Designing a nanobody against an actinomycete acetyltransferase

The site on this actinomycete acetyltransferase poses a mixed chemical problem. Its strands present aromatic and aliphatic side chains, with charged residues and histidines close by, so a binder must cover greasy surface while accommodating polar groups that would otherwise face water. The binder here is a 116-residue nanobody. All structures and binding effects described come from computation, and none has been measured.

The target sequence is: MSIPERTAENGYEGRRFTSGDVPAGVESPTATYRQDGDLLWGEFAGGHARRGALTGVCAPDGTLDFAYCMVLDTGEIVSGRCHSTPETLADGRVRLHEEWERYGEHAATGVSLLEELPTATATATTATENEHEHEDEDRT

The starting nanobody, which is the initial running best, is: QLQLVESGGGLVQAGGSMRLSCAASGSISSLVMGWHRQAPGKQRELVAAIAIGRTYYDDSVKGRFTISRDNTKNTVYLQMNSLKVEDTAVYYCARIFGPWDIYTYWGQGTQVTVSS

Here is the predicted structure of the unmutated complex.
């Protein structure tokens, strides 16, 4: 089970996430997730996002589907949607595998990682990040 | 700032194969890297991406294309097999950020042309 037994009820409640794949020293958005049963919502800001909000649903297996909107530092308004698949890390934190789509002027699709913010500075993890240096041949 | 340089494009007959390379100016081991393509008159679309622990493929290329990376060479590859005329596009290597970061670092692009 990727999320504790109570996660389908409120396992994301109060948990905070940031980009799991940015270089050290790069500011990126930080989000706080809220949950009430299958209802998921949240707020985020940071990086170029001046303020953002999201709302959606949490499935029993901990996957998320949500819409979001944000205002950028430029004043532009951006919206999109995301599908998140949780992975429980060795230290108990959650990594979210994001499949996303943005609408309108910045229309694009992509994938990314969010990771729950660490509770301590145990980030000397150069050897602990799973390196996928090799091609994924199973698909062909 | 990360710089990306694509290579390996060109002309190929339908049914053929081609391998694209993307050399990065810095470490990519923890990054989400991808290939997008843009056909004339169309929007740029994600073709494949590689992240820690997972790969992603657009449905139109599943089973034909394989993304991989060599972290010691800071290089991402796209192996394209069983090429079709509709795969004709400029292919761009990208450092992909999350949905809330709208900036993506792009390479210059490499043309892939599939002739029937």
């Amino acid at each position: 089970m990727s999320i504790p037994e109570r996660t389908a009820e409120n396992g994301y409640e109060g948990r905070r996430f940031t980009s799991g794949d940015v270089p050290a020293g790069v500011e990126s958005p930080t989000a706080t997730y809220r949950q009430d049963g299958d209802l998921l919502w949240g707020e985020f800001a940071g990086g170029h996002a001046r303020r953002g909000a999201l709302t959606g649903v949490c499935a029993p297996d901990g996957t998320l589907d949500f819409a979001y909107c944000m205002v950028l530092d430029t004043g532009e308004i951006v919206s999109g949607r995301c599908h998140s698949t949780p992975e429980t890390l060795a230290d108990g934190r959650v990594r979210l595998h994001e499949e996303w789509e943005r609408y309108g002027e910045h229309a694009a699709t992509g994938v990314s990682l969010l990771e729950e913010l660490p509770t301590a500075t145990a980030t000397a993890t150069t050897a602990t990040e799973n390196e996928h240096e090799h091609e994924d041949e199973d698909r062909t | 700032q990360l710089q990306l340089v694509e290579s390996g494009g060109g002309l190929v007959q339908a049914g053929g194969s081609m391998r694209l390379s993307c050399a990065a100016s810095g470490s990519i081991s923890s990054l989400v890297m991808g290939w997008h393509r843009q056909a004339p008159g169309k929007q740029r679309e994600l073709v494949a991406a590689i992240a820690i622990g997972r790969t992603y493929y657009d449905d139109s290329v599943k089973g034909r294309f394989t993304i991989s990376r060599d972290n010691t060479k800071n290089t991402v590859y796209l192996q394209m097999n069983s090429l079709k005329v509709e795969d004709t596009a400029v292919y761009y290597c990208a450092r992909i950020f999350g949905p809330w970061d709208i900036y993506t670092y792009w390479g210059q692009g490499t043309q892939v042309t599939v002739s029937s």

Both chains begin with a tryptophan at position 100. Edits always refer to the binder, and target residues are identified as such.

The first design is W100F/I102D, in CDR3, the third binding loop. Binder W100 sits in a hydrophobic pocket of target P29, A31, F44, L54, F66, Y68 and L114, while binder I102 touches target L72, R102 and H106. Relative to the running best, predicted binding deteriorates sharply. No reliable bound arrangement emerges, so contacts cannot show which edit is responsible.

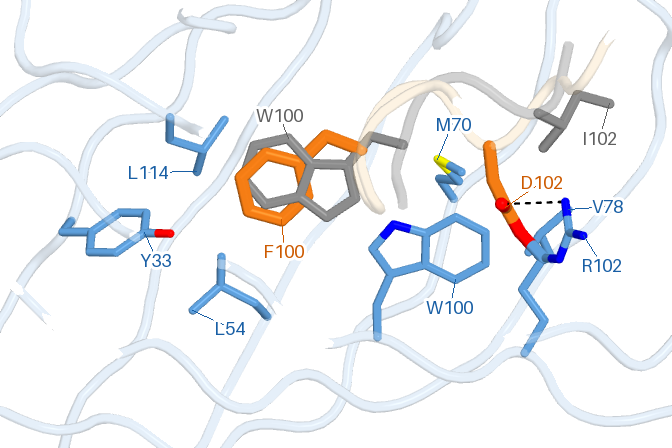
W100F/I102D, with old side chains gray, new ones orange, and target residues including L54, M70 and R102 blue. Dashes in these pictures mark polar contacts in a single prediction; the description keeps to bonds found in a majority of the models.

The next design makes W100F alone, replacing the tryptophan in that pocket. It is a predicted loss for binding. The phenylalanine keeps most of the same neighbors but trades target Y68 for Y33. The nanobody shifts, gaining hydrogen bonds to target T109 and H48 while losing contacts with target D21 and H106. The smaller ring probably seats differently, at a net cost in this background.

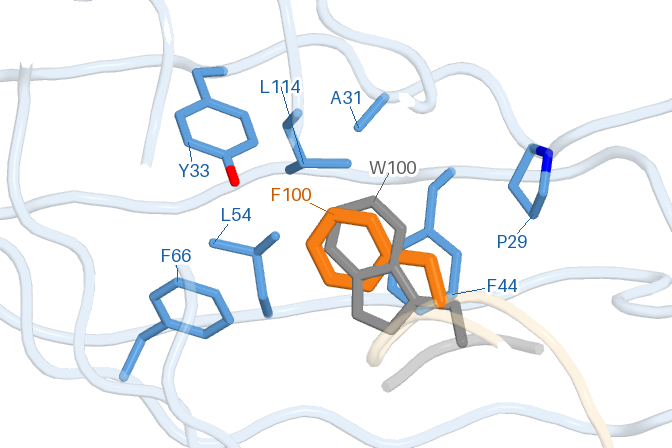
W100F among target residues including Y33, F44, L54 and F66.

S29Y/W100V changes a CDR1 serine with no lasting target contact along with the pocket tryptophan. On this prediction, the pair would make binding weaker. Binder Y29 finds no steady partner either, and V100 reaches only target P29, F44 and M70. Valine is probably too small to fill the pocket, although its effect is not isolated.

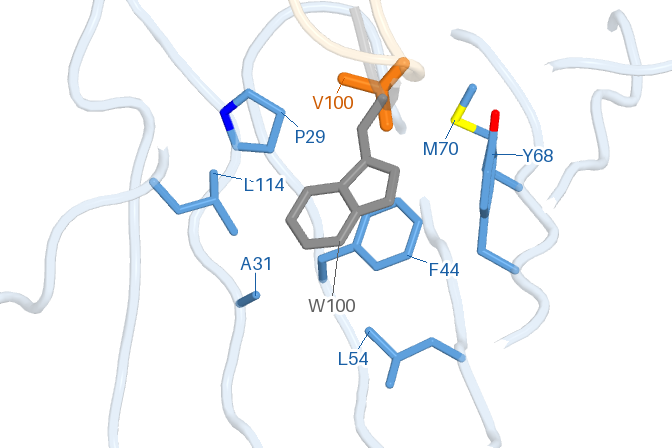
W100V with target residues including P29, F44 and M70.

A51Y enlarges a CDR2 alanine that rests against target L113. With it in place, modelled binding is stronger than for the running best. The tyrosine spans target V111 and L113, although binder V32 loses contact with target D21. The ring probably covers hydrophobic strand surface that a methyl group cannot reach. A51Y is carried forward.

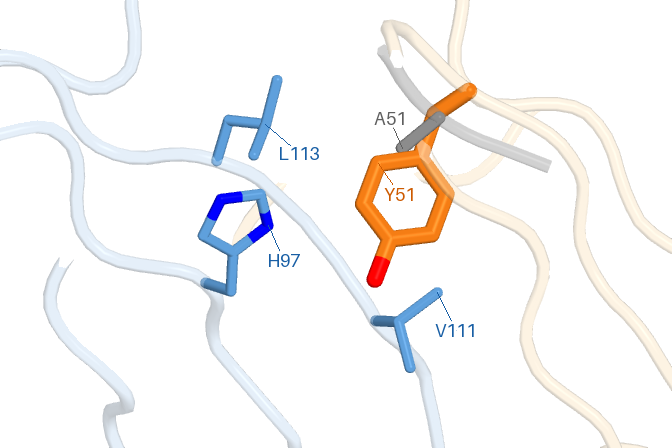
A51Y beside target H97, V111 and L113.

V32K/Y103I alters a CDR1 valine touching target V111 and a CDR3 tyrosine touching target H48. The computed verdict is greatly reduced binding. There is no dependable complex to inspect. Placing a charge beside a hydrophobic residue could be costly, as could removing an aromatic neighbor from the histidine.

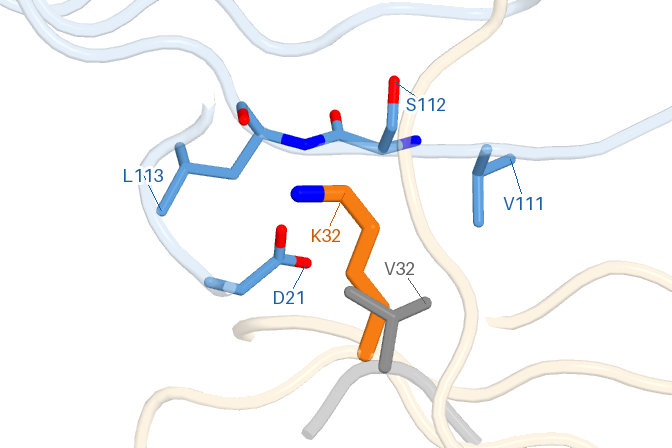
V32K near target D21, V111, S112 and L113.

F97R/G98N changes adjacent CDR3 residues. Binder F97 contacts target P23 and hydrogen-bonds through its backbone to target W100, while binder G98 just grazes target W100, R102 and S112. Relative to the running best, predicted binding deteriorates severely. The nanobody's placement becomes uncertain, leaving the cause open. Glycine permits backbone shapes that other residues resist, so loop distortion is one possibility.

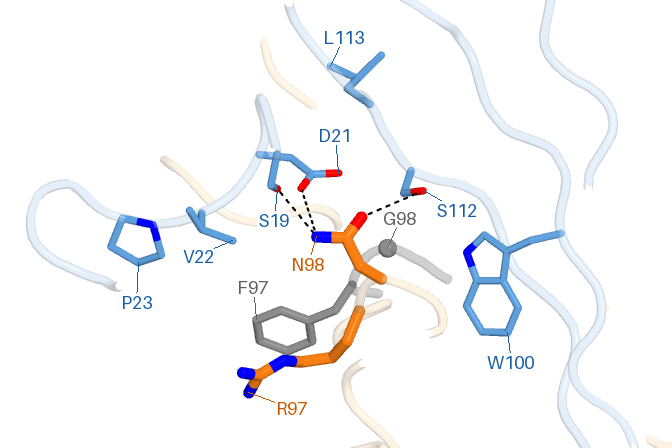
F97R/G98N with target residues including D21, P23 and W100.

In P99M/I102D, the binder's proline lies against target Y68 and W100, with backbone hydrogen bonds to target Y68 and R102. The isoleucine touches target L72 and H106. The pair is a large predicted loss for binding. Binder M99 reaches target F66 and C82 but lacks the hydrogen bond to target Y68, and binder W100 loses target L54 and Y68. Binder D102 forms a salt bridge with target R102, yet also sits near the negative target E76. Repulsion and disturbed pocket packing plausibly outweigh the new contacts.

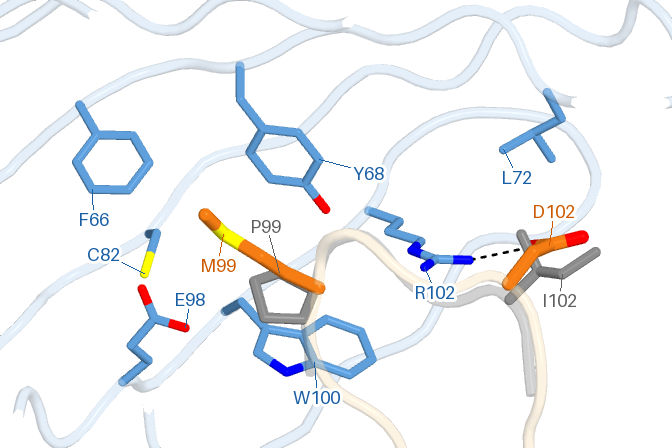
P99M/I102D among target residues including Y68, L72, C82 and R102.

G98V/D101Q replaces the glycine that skims target W100, R102 and S112, and a CDR3 aspartate whose backbone bonds to target R102. On this prediction, binding would be much weaker. No trustworthy arrangement is found. A branched valine may crowd or strain the loop, but this pair cannot separate that from the lost charge.

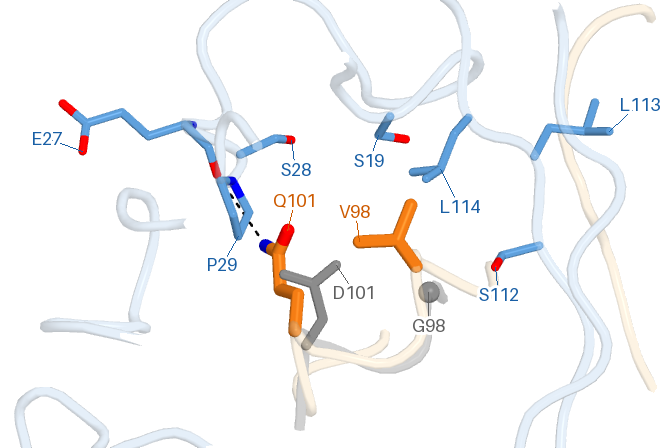
G98V/D101Q near target residues including S19, P29 and S112.

A49D/F97I edits a CDR2 alanine in marginal contact with target V111, and the phenylalanine that meets target P23 and W100. With both in place, expected binding is far weaker than for the running best. The complex is too uncertain to explain why. Burying an acid and adding a branch next to a hydrogen-bonded backbone are both possible costs.

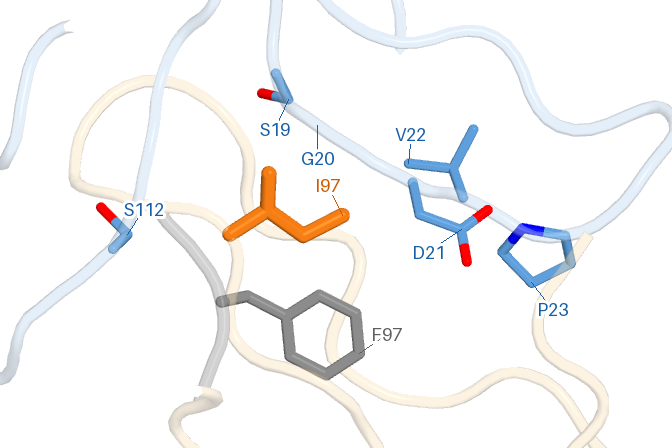
F97I beside target residues including D21, V22 and P23.

W100L/D101M changes the pocket tryptophan, which in the running best also touches target M70, and the aspartate whose backbone bonds to target R102. The computed verdict is greatly reduced binding. New contacts cannot be assigned reliably. Leucine may substitute poorly for a broad, flat ring, though the methionine could also contribute.

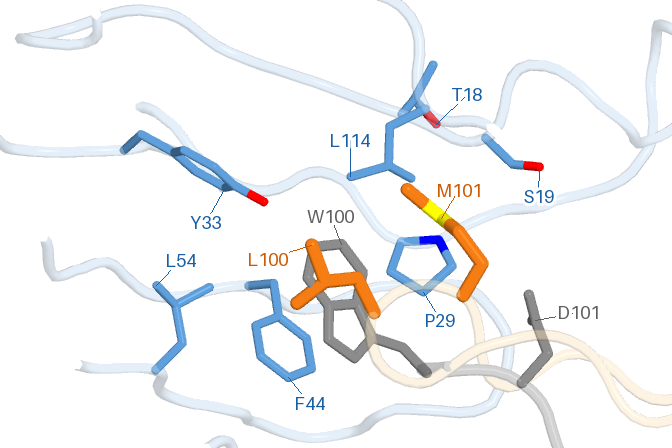
W100L/D101M with target residues including P29, F44 and L54.

W100F/I102V shrinks both the pocket residue and the isoleucine beside target L72 and H106. It is a predicted loss for binding. Binder F100 stays in the pocket without reaching target M70 or L114. Binder V102 meets target L72, V78 and R102, and its backbone bonds to that arginine, while binder P99 loses its own bond there. The loop seems to settle less favorably.

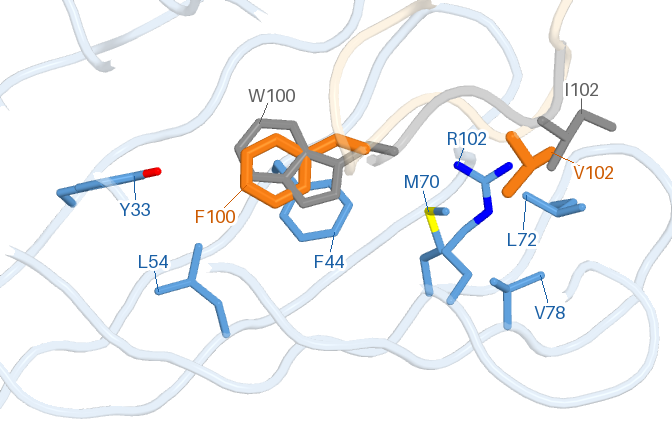
W100F/I102V among target residues including F44, L72, V78 and R102.

R54Y/W100F pairs the same pocket edit with replacement of a CDR2 arginine that touches and hydrogen-bonds to target H97. Relative to the running best, predicted binding improves. Binder Y54 lies against target H97 and hydrogen-bonds to target E87, while binder F100 retains every pocket neighbor except target M70. Binder V32 regains target D21, and binder D101 bonds to target H48. Since W100F alone was unfavorable in the starting design, the tyrosine may supply the gain or help the smaller ring fit, but R54Y is not tested alone. Both edits are carried forward with A51Y.

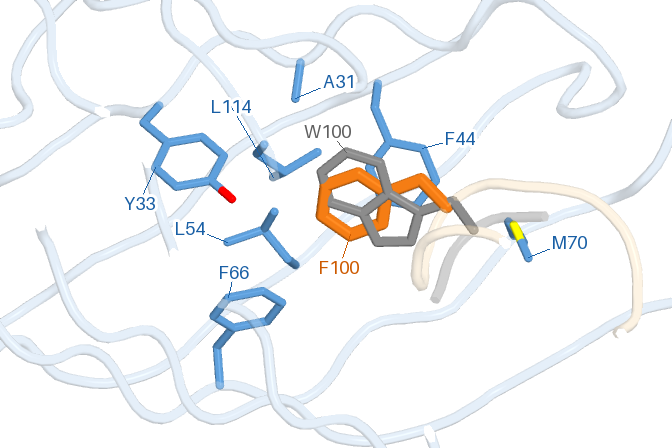
W100F among target residues including F44, F66, M70 and L114.

V32W enlarges the CDR1 valine touching target D21 and V111. It is a large predicted loss for binding. The tryptophan keeps those neighbors, hydrogen-bonds to target D21 and reaches target S112 and L113, while further contacts appear elsewhere. These contacts do not explain the result. Crowding or the cost of stripping water from the aspartate might.

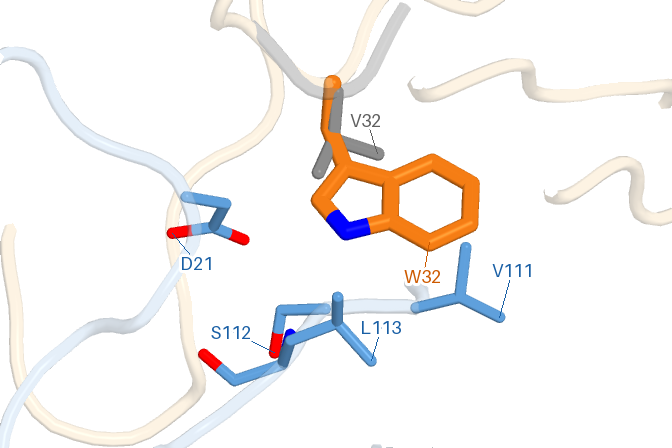
V32W beside target D21, V111, S112 and L113.

Y51F removes the hydroxyl from the CDR2 tyrosine covering target V111 and L113. On this prediction, it would make binding much weaker. The phenylalanine keeps both neighbors and adds target S112, so lost packing is no explanation. The hydroxyl appears to matter, although it has no identified hydrogen bond to the target in the running best.

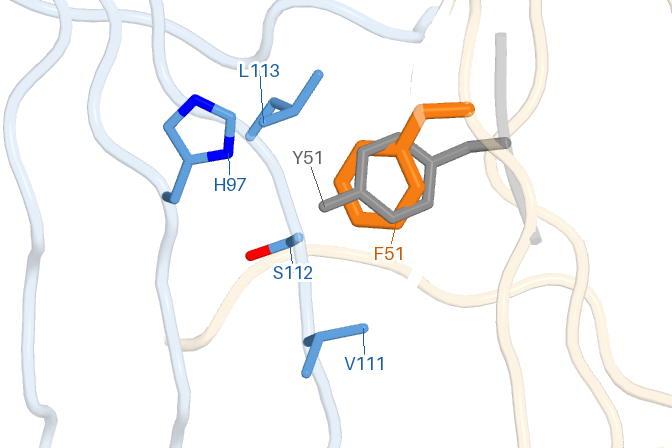
Y51F near target H97, V111, S112 and L113.

G98V alone replaces the glycine whose backbone now hydrogen-bonds to target R102. With it in place, modelled binding is far weaker than for the running best. The nanobody has no well-defined placement. This isolates an edit seen earlier in a pair and suggests that the loop needs glycine's small size or backbone freedom, which would also fit the design containing G98N.

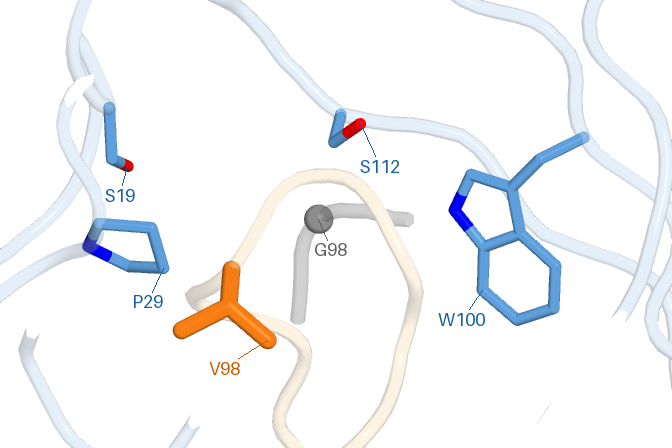
G98V with target S19, P29, W100 and S112.

S30T/I102V changes a CDR1 serine at the fringe of target D21, V22 and P23, and the isoleucine now touching target H48. The computed verdict is reduced binding. Binder T30 only brushes target D21, while binder V102 meets target M70, L72 and R102 instead of the histidine. The shorter side chain may reposition the loop, but neither edit is isolated.

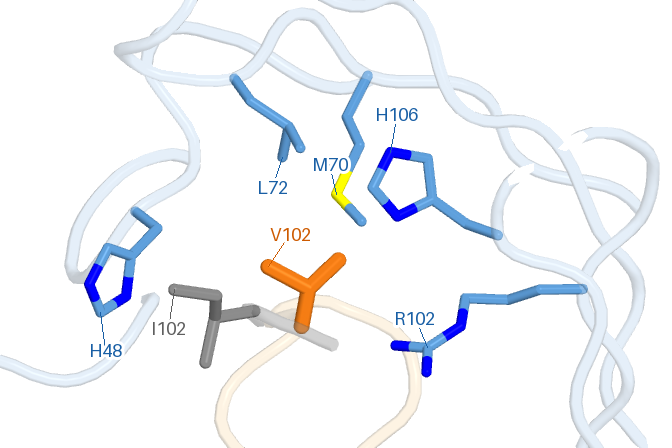
I102V among target residues including H48, M70, L72 and R102.

The best design overall is A51Y/R54Y/W100F. It is predicted to bind far better than the start, with moderate confidence in its modelled interface.

Its sequence is: QLQLVESGGGLVQAGGSMRLSCAASGSISSLVMGWHRQAPGKQRELVAAIYIGYTYYDDSVKGRFTISRDNTKNTVYLQMNSLKVEDTAVYYCARIFGPFDIYTYWGQGTQVTVSS

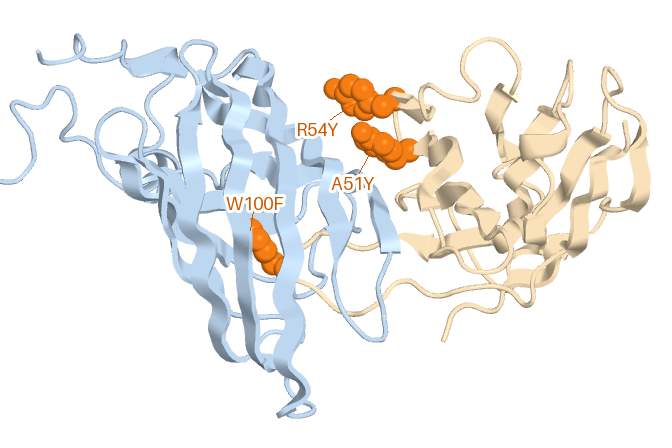
The whole final complex, with the target pale blue, the binder pale orange and the side chains of A51Y/R54Y/W100F as orange spheres.

The predictions favor an aromatic residue at binder position 100, seated in the pocket around target F44, L54, F66 and Y68. Tryptophan serves, while phenylalanine comes out ahead only alongside Y51 and Y54 on the binder. They also favor retaining binder F97, G98, P99 and D101, whose backbones bond to target Y68, W100 and R102, with I102 and Y103 beside the target's histidines. Apart from G98, support for these loop residues comes from paired edits.

Outside CDR3, the predictions favor binder Y51, hydroxyl included, over target V111 and L113, binder Y54 by target H97 and E87, and a compact V32 in CDR1. Binder framework residues H36 and L46 add hydrogen bonds to target T109, though neither is varied. The edits to avoid, on this evidence, are bulk or charge at binder position 32, replacement of glycine 98, smaller aliphatic side chains at 100, and acidic or shorter ones at 102. Extra contacts alone do not ensure better predicted binding.